# Mutations in a minibinder against a bacterial anti-sigma factor

The target is a bacterial anti-sigma factor.

Target sequence: MIATADAPTAHPIDALAQAWVPLRPGLSFRPLHFAEDGYDLQLRVEPGTVIPRHRHSGEVHAYTLSGSREIIETGEIIGPGVFVHEPAGNVDSWRTVGDEPCVIHISLTGDIDYLDERGQVIGTTNSASARAAYLAWCAAQGVAPHPALA

Starting binder sequence: MEGYVALVPKKEKKPKVEVIKGTFEKGEFKPSEELTEELKEKLKKVLKEALKNFKFEKPNVVPMHIIEKDGFIAVLNYSKEEAEKLLKEVE

A model of the two together, with the target as the first chain:
Amino acid sequence: MIATADAPTAHPIDALAQAWVPLRPGLSFRPLHFAEDGYDLQLRVEPGTVIPRHRHSGEVHAYTLSGSREIIETGEIIGPGVFVHEPAGNVDSWRTVGDEPCVIHISLTGDIDYLDERGQVIGTTNSASARAAYLAWCAAQGVAPHPALA
Amino acid sequence: MEGYVALVPKKEKKPKVEVIKGTFEKGEFKPSEELTEELKEKLKKVLKEALKNFKFEKPNVVPMHIIEKDGFIAVLNYSKEEAEKLLKEVE
């Protein structure tokens, strides 16, 4: 191990102080960490909003903070306090159920490929695209991004 | 109605994000700020790539799309039709 002047330090971010960045109607996120090998965020999905069929090339660790969601393929309901591990390659779709937004803390690696009914990729998101969405929204709003996330 | 295209340099610390805001009136793009020739050239490249890969559209007035091209990630808050019109305006 080599000690250097640029040794890593912790970068705490208060999620409650982060703005919800809109991605589309009913879906927003607030970022906590971006790296090449993974990213961390909280997702807010309004009642009834559907997250269409998608495949994760990497791992997902998700912890539901509030609200509930239904995994459409299985009917499983995931509510507050439930941790979900999605292994690489997992495919599902889900929707927020009940009358409250589903808010989820998520750590991810790799890409999210959105799929059409024939299984063809119609859109892809990842750490770089999430960072770009955050920075774009900040610039469009005329606000500085959080220093640890720039 | 006002939308934007943001160009985010990839893999840079504290990148300088270029934002092109504007509205569409009578089939013409009306930018909030004058577009430089350099910015128009970047915009052409991004829009051409976006339109090749514009495979789905959210059921909303102004969908957000994220397109990666040549060291930039573009975030487009315009419909496909608006992106097509914008491309014609800068070509």

All structures and binding effects described here are predicted by computation; none has been measured.

## Trial 1: K21W and N60I

For the K21W/N60I variant, predicted affinity falls sharply relative to the reference, the best design so far and here the starting binder. In the reference, strand residue K21 hydrogen-bonds to the backbone of target A140, and loop residue N60 lies against target P25. The variant cannot be placed reliably on the target. Tryptophan lacks lysine's flexible, amine-tipped reach and isoleucine removes a polar group, but either mutation could be responsible.

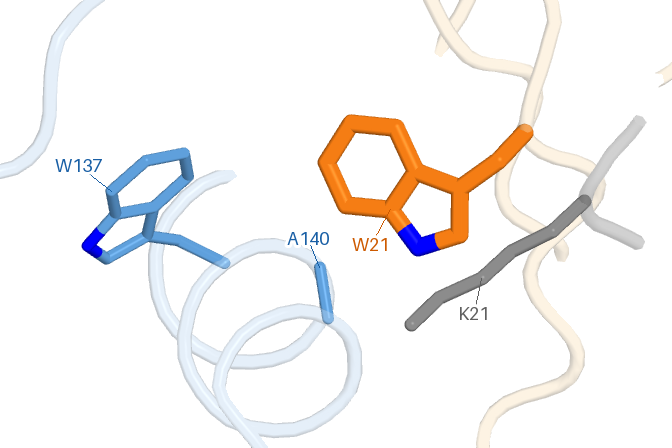
Close-up of K21W near target W137 and A140, with the old side chain in gray, the new one in orange and target residues in blue. Dashes in these pictures mark polar contacts in a single prediction; a bond that most other predictions lack is treated as absent in the text.

## Trial 2: V8Y

With V8Y, the binder is predicted to hold the target much less firmly. V8, on the binder's first strand, nestles against A132 and L135 of a target helix, whereas the tyrosine variant has no dependable binding mode. Alanines let a partner come close to a helix, and a large aromatic ring probably does not fit the resulting narrow space.

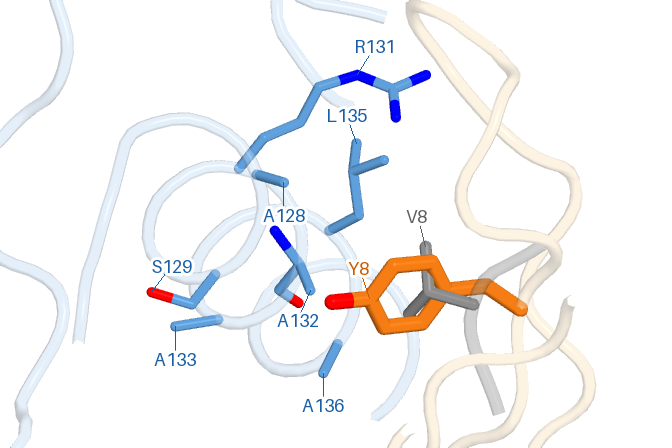
V8Y laid onto the earlier design's pose, with target residues including A132, L135 and A136.

## Trial 3: K21A

Against the target, the K21A variant is predicted to perform worse than the reference. Alanine cannot make lysine's hydrogen bond to target A140, and the binder shifts. Its V17 gains target L135 and its V75 gains A133, but V8 and P15 leave L135, and E12 loses its backbone hydrogen bond to target R131. The lysine appears to help position the whole binder along the helix.

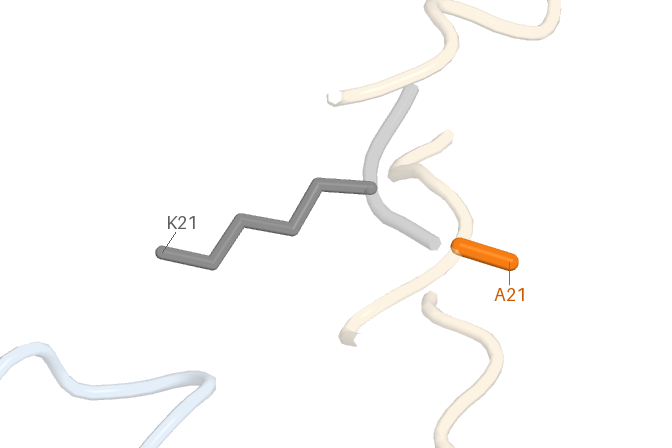
K21A, with the old binder laid onto the new pose and no target residue close enough to be drawn.

## Trial 4: I20V and E82Q

For the I20V/E82Q variant, computed affinity rises relative to the reference. Neither position, one in the binder's second strand and one in its second helix, consistently touches the target before or after. Elsewhere, binder M1 gains target P22 while P15 loses target R131. This exchange does not clearly explain the gain, and neither mutation can be credited alone. Both are carried forward in the new reference.

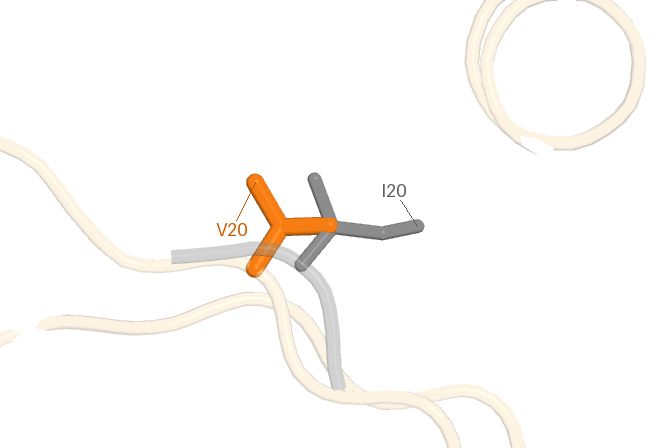
Close-up of I20V, with no target residue close enough to be drawn.

## Trial 5: V8Y and E12I

With V8Y and E12I, the binder's modelled hold on the target is far weaker. The reference sets V8 against target A132 and L135 and links loop residue E12 to target R131 by a backbone hydrogen bond. No convincing complex emerges for the variant. Since V8Y alone had the same effect in trial 2, little can be inferred about E12I.

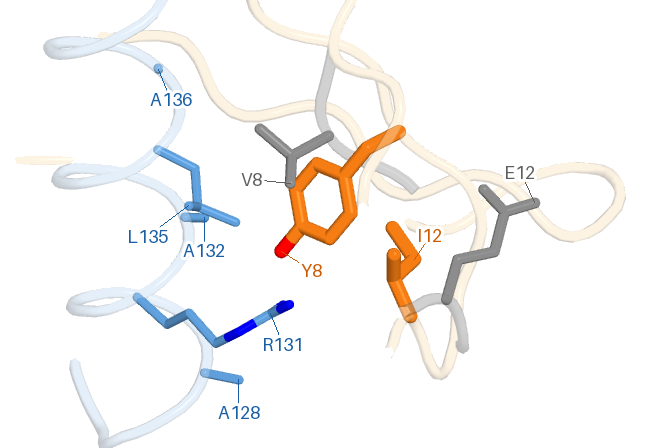
Close-up of V8Y and E12I with target A128, R131, A132, L135 and A136.

## Trial 6: M1I and V61A

Against the target, the M1I/V61A variant is expected to perform worse than the reference. The binder's terminal methionine rests on target P22, a contact that the shorter, branched isoleucine does not sustain. Loop residue V61 grazes target R24, P52 and I122, while alanine brushes only P52. Both mutations trim nonpolar contact, so either or both may contribute.

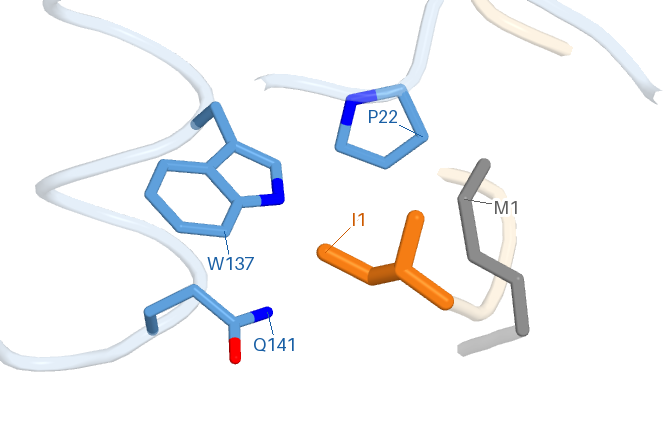
Close-up of M1I with target P22, W137 and Q141.

## Trial 7: V19Y

For the V19Y variant, predicted affinity drops far below that of the reference. V19, in the binder's second strand, sits against target A139 and A140, and with tyrosine there the binder's placement becomes uncertain. As at position 8, the likely cause is too much bulk where the binder closely approaches the helix.

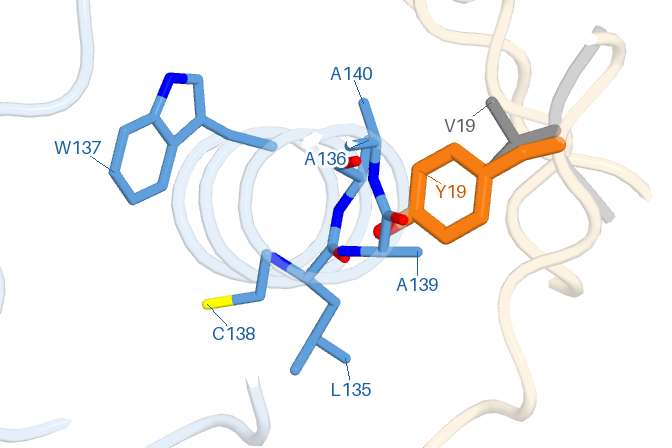
V19Y laid onto the earlier design's pose, beside target residues L135 through A140.

## Trial 8: K48E

With K48E, the binder is predicted to hold the target more firmly. The position lies in the binder's first helix, and neither side chain makes lasting contact with the target. Reversing a charge could alter helix stability or long-range electrostatics, but the contacts offer no explanation. K48E joins I20V and E82Q in the reference.

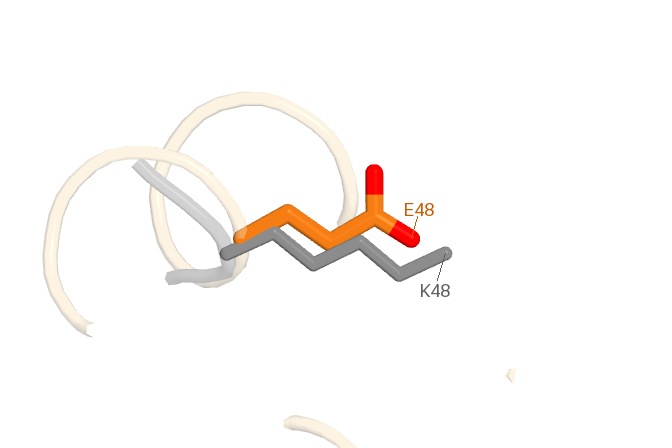
Close-up of K48E, with no target residue near enough to be drawn.

## Trial 9: P15L and K21E

Against the target, the P15L/K21E variant is predicted to fare much worse than the reference. Binder P15 leans on target L135 from a loop, while K21 both touches target A140 and hydrogen-bonds to its backbone. The variant yields no trustworthy arrangement. Glutamate cannot donate a hydrogen bond to a backbone carbonyl, and leucine removes proline's restraint on the loop. Every replacement of K21 has accompanied a predicted decline, but the two effects here cannot be separated.

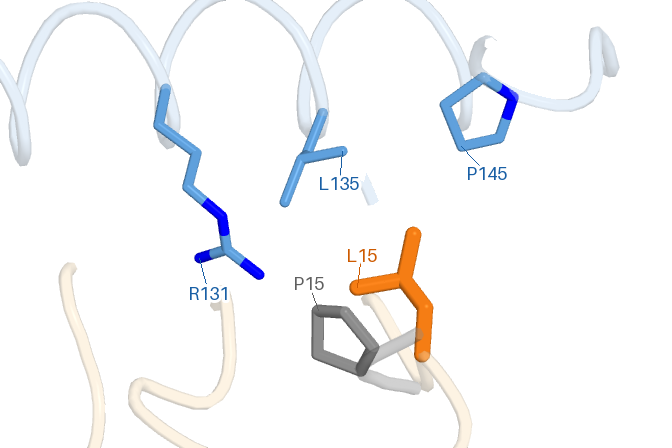
Close-up of P15L with target R131, L135 and P145.

## Trial 10: E33G

For the E33G variant, computed affinity falls steeply relative to the reference. This binder loop position does not engage the target as either residue. The contact between binder M1 and target P22 disappears, which seems too little to explain the decline. Glycine may loosen the loop and unsettle the fold.

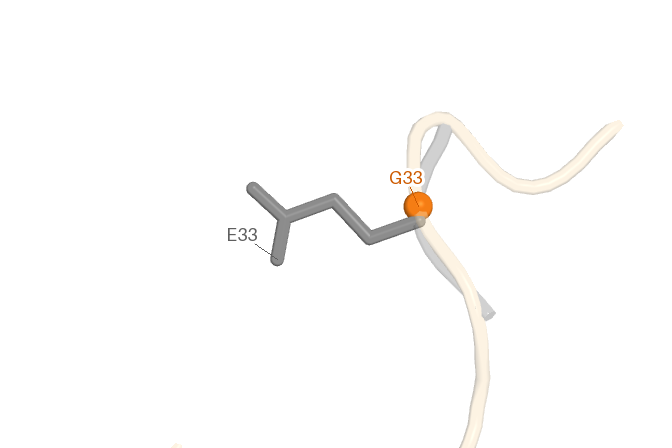
Close-up of E33G, with no target residue close enough to be drawn.

## Trial 11: V8I and M64Q

With V8I and M64Q, the binder is expected to hold the target far less firmly. I8 keeps valine's contacts with target A132 and L135. In contrast, loop residue M64 lies against target L23, whereas Q64 only skims P22, L23 and A133. Binder I73 also loses target A128 and A132, and M1 loses P22. A polar amide facing leucine is the more obvious suspect, although the added bulk at position 8 may also displace the binder.

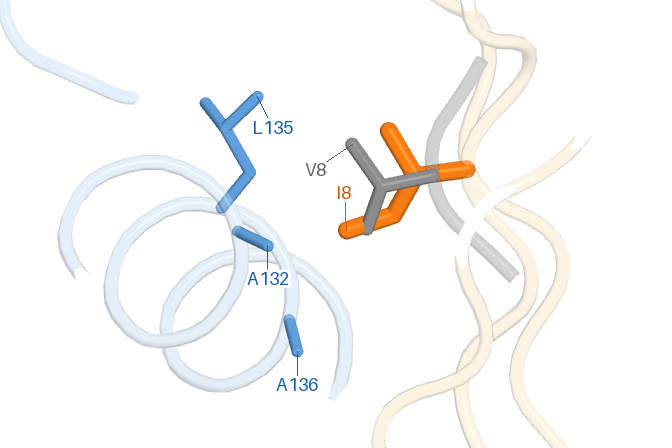
Close-up of V8I with target A132, L135 and A136.

## Trial 12: I66V

Against the target, the I66V variant performs much worse than the reference in the prediction. Both side chains meet target S129 from the binder's fourth strand, and the contact lost is elsewhere, between binder M1 and target P22. That hardly accounts for so large an effect. Isoleucine's extra carbon may fill space that matters to the interface or the binder's own fold.

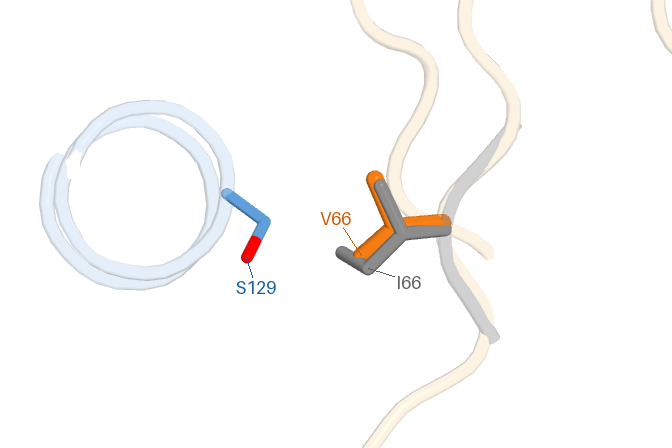
Close-up of I66V with target S129.

## Trial 13: V17I and I66K

For the V17I/I66K variant, predicted affinity is far lower than for the reference. In a binder loop, I17 keeps valine's contact with target A139 and adds L135, while K66 still meets target S129. The contacts alone thus give no reason for the loss. Together with trial 12, the result suggests that position 66 needs isoleucine's shape and nonpolar character, though V17I may share responsibility.

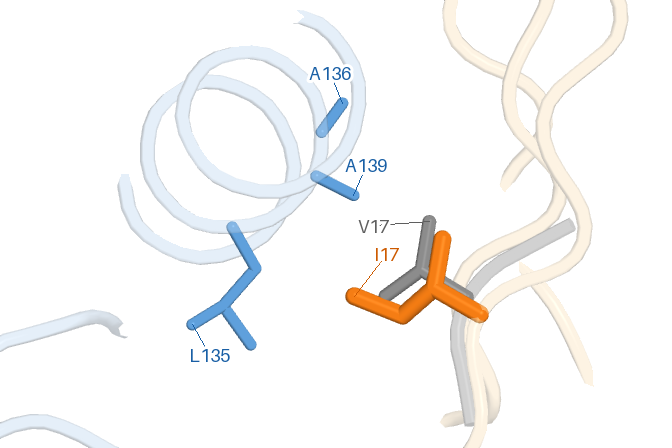
Close-up of V17I with target L135, A136 and A139.

## Trial 14: A83L

With A83L, the binder's computed hold on the target is firmer. Position 83, in the binder's second helix, stays out of the interface, but binder M64 now also reaches target T125 and S129. The larger leucine may improve the binder's internal packing and so help seat the loop bearing M64. A83L is carried forward into the reference.

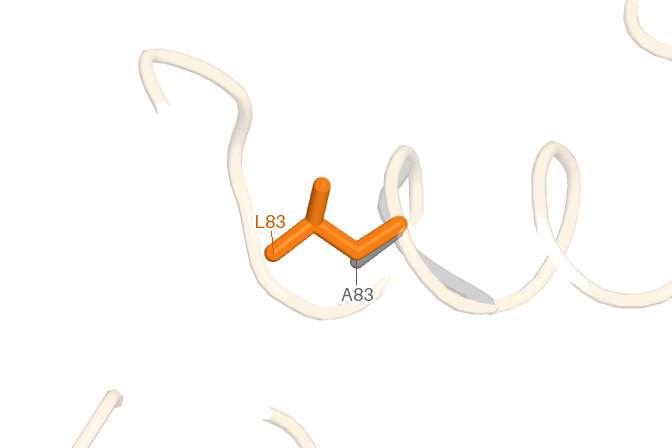
Close-up of A83L, with no target residue near enough to be drawn.

## Trial 15: P59Y and P63A

Against the target, the P59Y/P63A variant is predicted to perform far worse than the reference. Binder P59 lightly touches target R24, which Y59 does not maintain, and P63 rests on target Y114, whereas A63 meets R24 instead. The binder shifts, with its V61 leaving target I122 and its V62 leaving I122 and G123. Proline restricts the backbone, so one or both prolines probably shape this loop for binding.

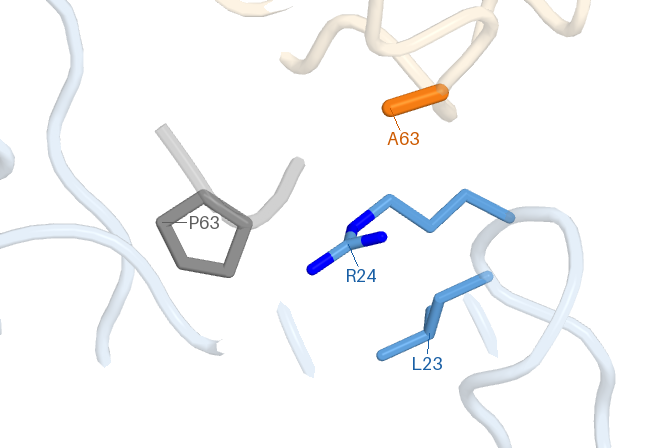
P63A, with the old binder laid onto the new pose, beside target L23 and R24.

## Trial 16: V75T

For the V75T variant, modelled affinity falls markedly relative to the reference. V75, in the binder's fifth strand, fits against target A132 and A136, but threonine holds neither. Binder F56 gains target I122, while V62 loses I122, P63 loses Y114 and M64 loses T125. Threonine is nearly valine's size, so polarity is the likely problem: alanine side chains offer its hydroxyl no hydrogen-bond partner.

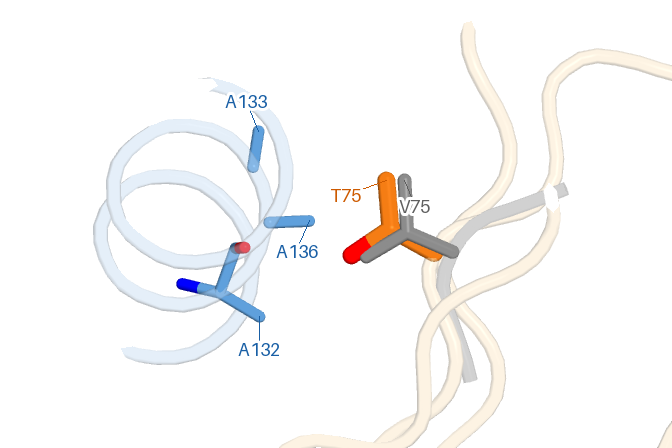
Close-up of V75T with target A132, A133 and A136.

## Trial 17: V19S

With V19S, the binder is predicted to hold the target less firmly. Serine only brushes target A139 and A140, where valine sits snugly. New contacts of binder V61 with target P52 and P63 with target L23 do not compensate. Taken with V19Y, this suggests a site for a compact nonpolar residue, where a small polar substitute costs less than a bulky one.

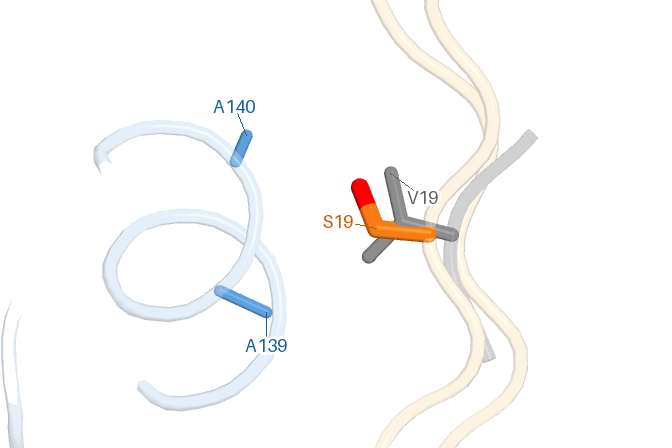
Close-up of V19S with target A139 and A140.

## Trial 18: E2T and V17W

Against the target, the E2T/V17W variant is expected to do much worse than the reference. Position 2, near the binder's terminus, stays clear of the target as either residue. W17 spreads from valine's partner, target A139, onto A132, L135 and A136, and binder P63 gains target L23. However, binder V8 loses L135 and A136, and E12 loses its backbone hydrogen bond to R131. Tryptophan seems to gain surface by displacing its neighbours, although an effect of E2T is not excluded.

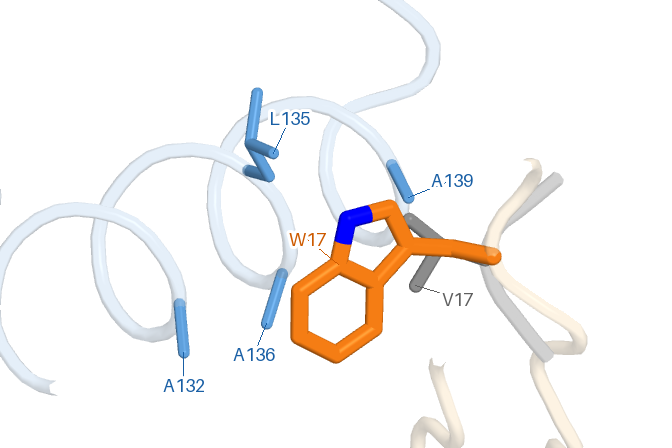
Close-up of V17W with target A132, L135, A136 and A139.

## The resulting design

The best design is the reference from trial 14, carrying I20V, K48E, E82Q and A83L. It is predicted to bind far better than the starting binder, and its interface is modelled with confidence.

Final binder sequence: MEGYVALVPKKEKKPKVEVVKGTFEKGEFKPSEELTEELKEKLKKVLEEALKNFKFEKPNVVPMHIIEKDGFIAVLNYSKEQLEKLLKEVE

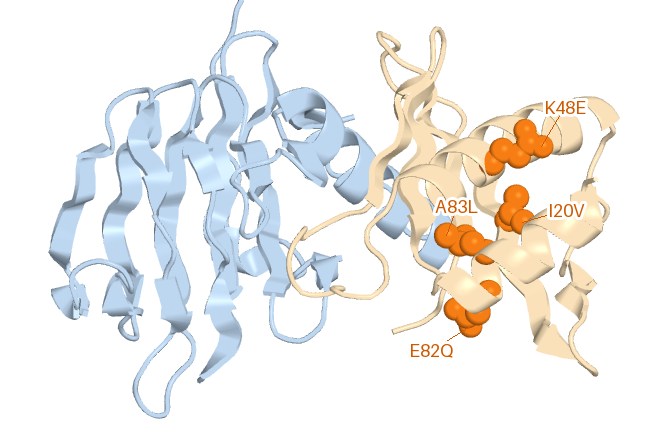
The whole final complex, with the target in pale blue, the binder in pale orange and side chains that differ from the start as orange spheres.

## What the target asks of a binder

The predictions favor a close, nonpolar fit along the target's alanine-rich helix from A128 to A140. Binder Y4, A6, V8, P15, V17, V19, I66, I73 and V75 cover this surface. Single mutations support compact hydrophobic side chains at 8, 19 and 75, and isoleucine over valine at 66. Hydrogen bonds flank the patch, from E12 to target R131 and from K21 to the backbone of target A140, where lysine is preferred to alanine.

A binder loop supplies a second contact area. K55, V61 and V62 meet target I122, K58 forms a salt bridge with target E117, P63 rests on target Y114, and M64 spans target L23, T125, S129 and A133. Paired mutations tentatively favor keeping this loop's prolines and its flexible, nonpolar methionine.

The predictions disfavor aromatic bulk at 8 and 19, and probably at 17, as well as hydroxyl groups at 19 and 75 and glycine at 33. All the retained mutations lie outside the interface, so the favored approach is to preserve the contacting side chains and refine the scaffold behind them.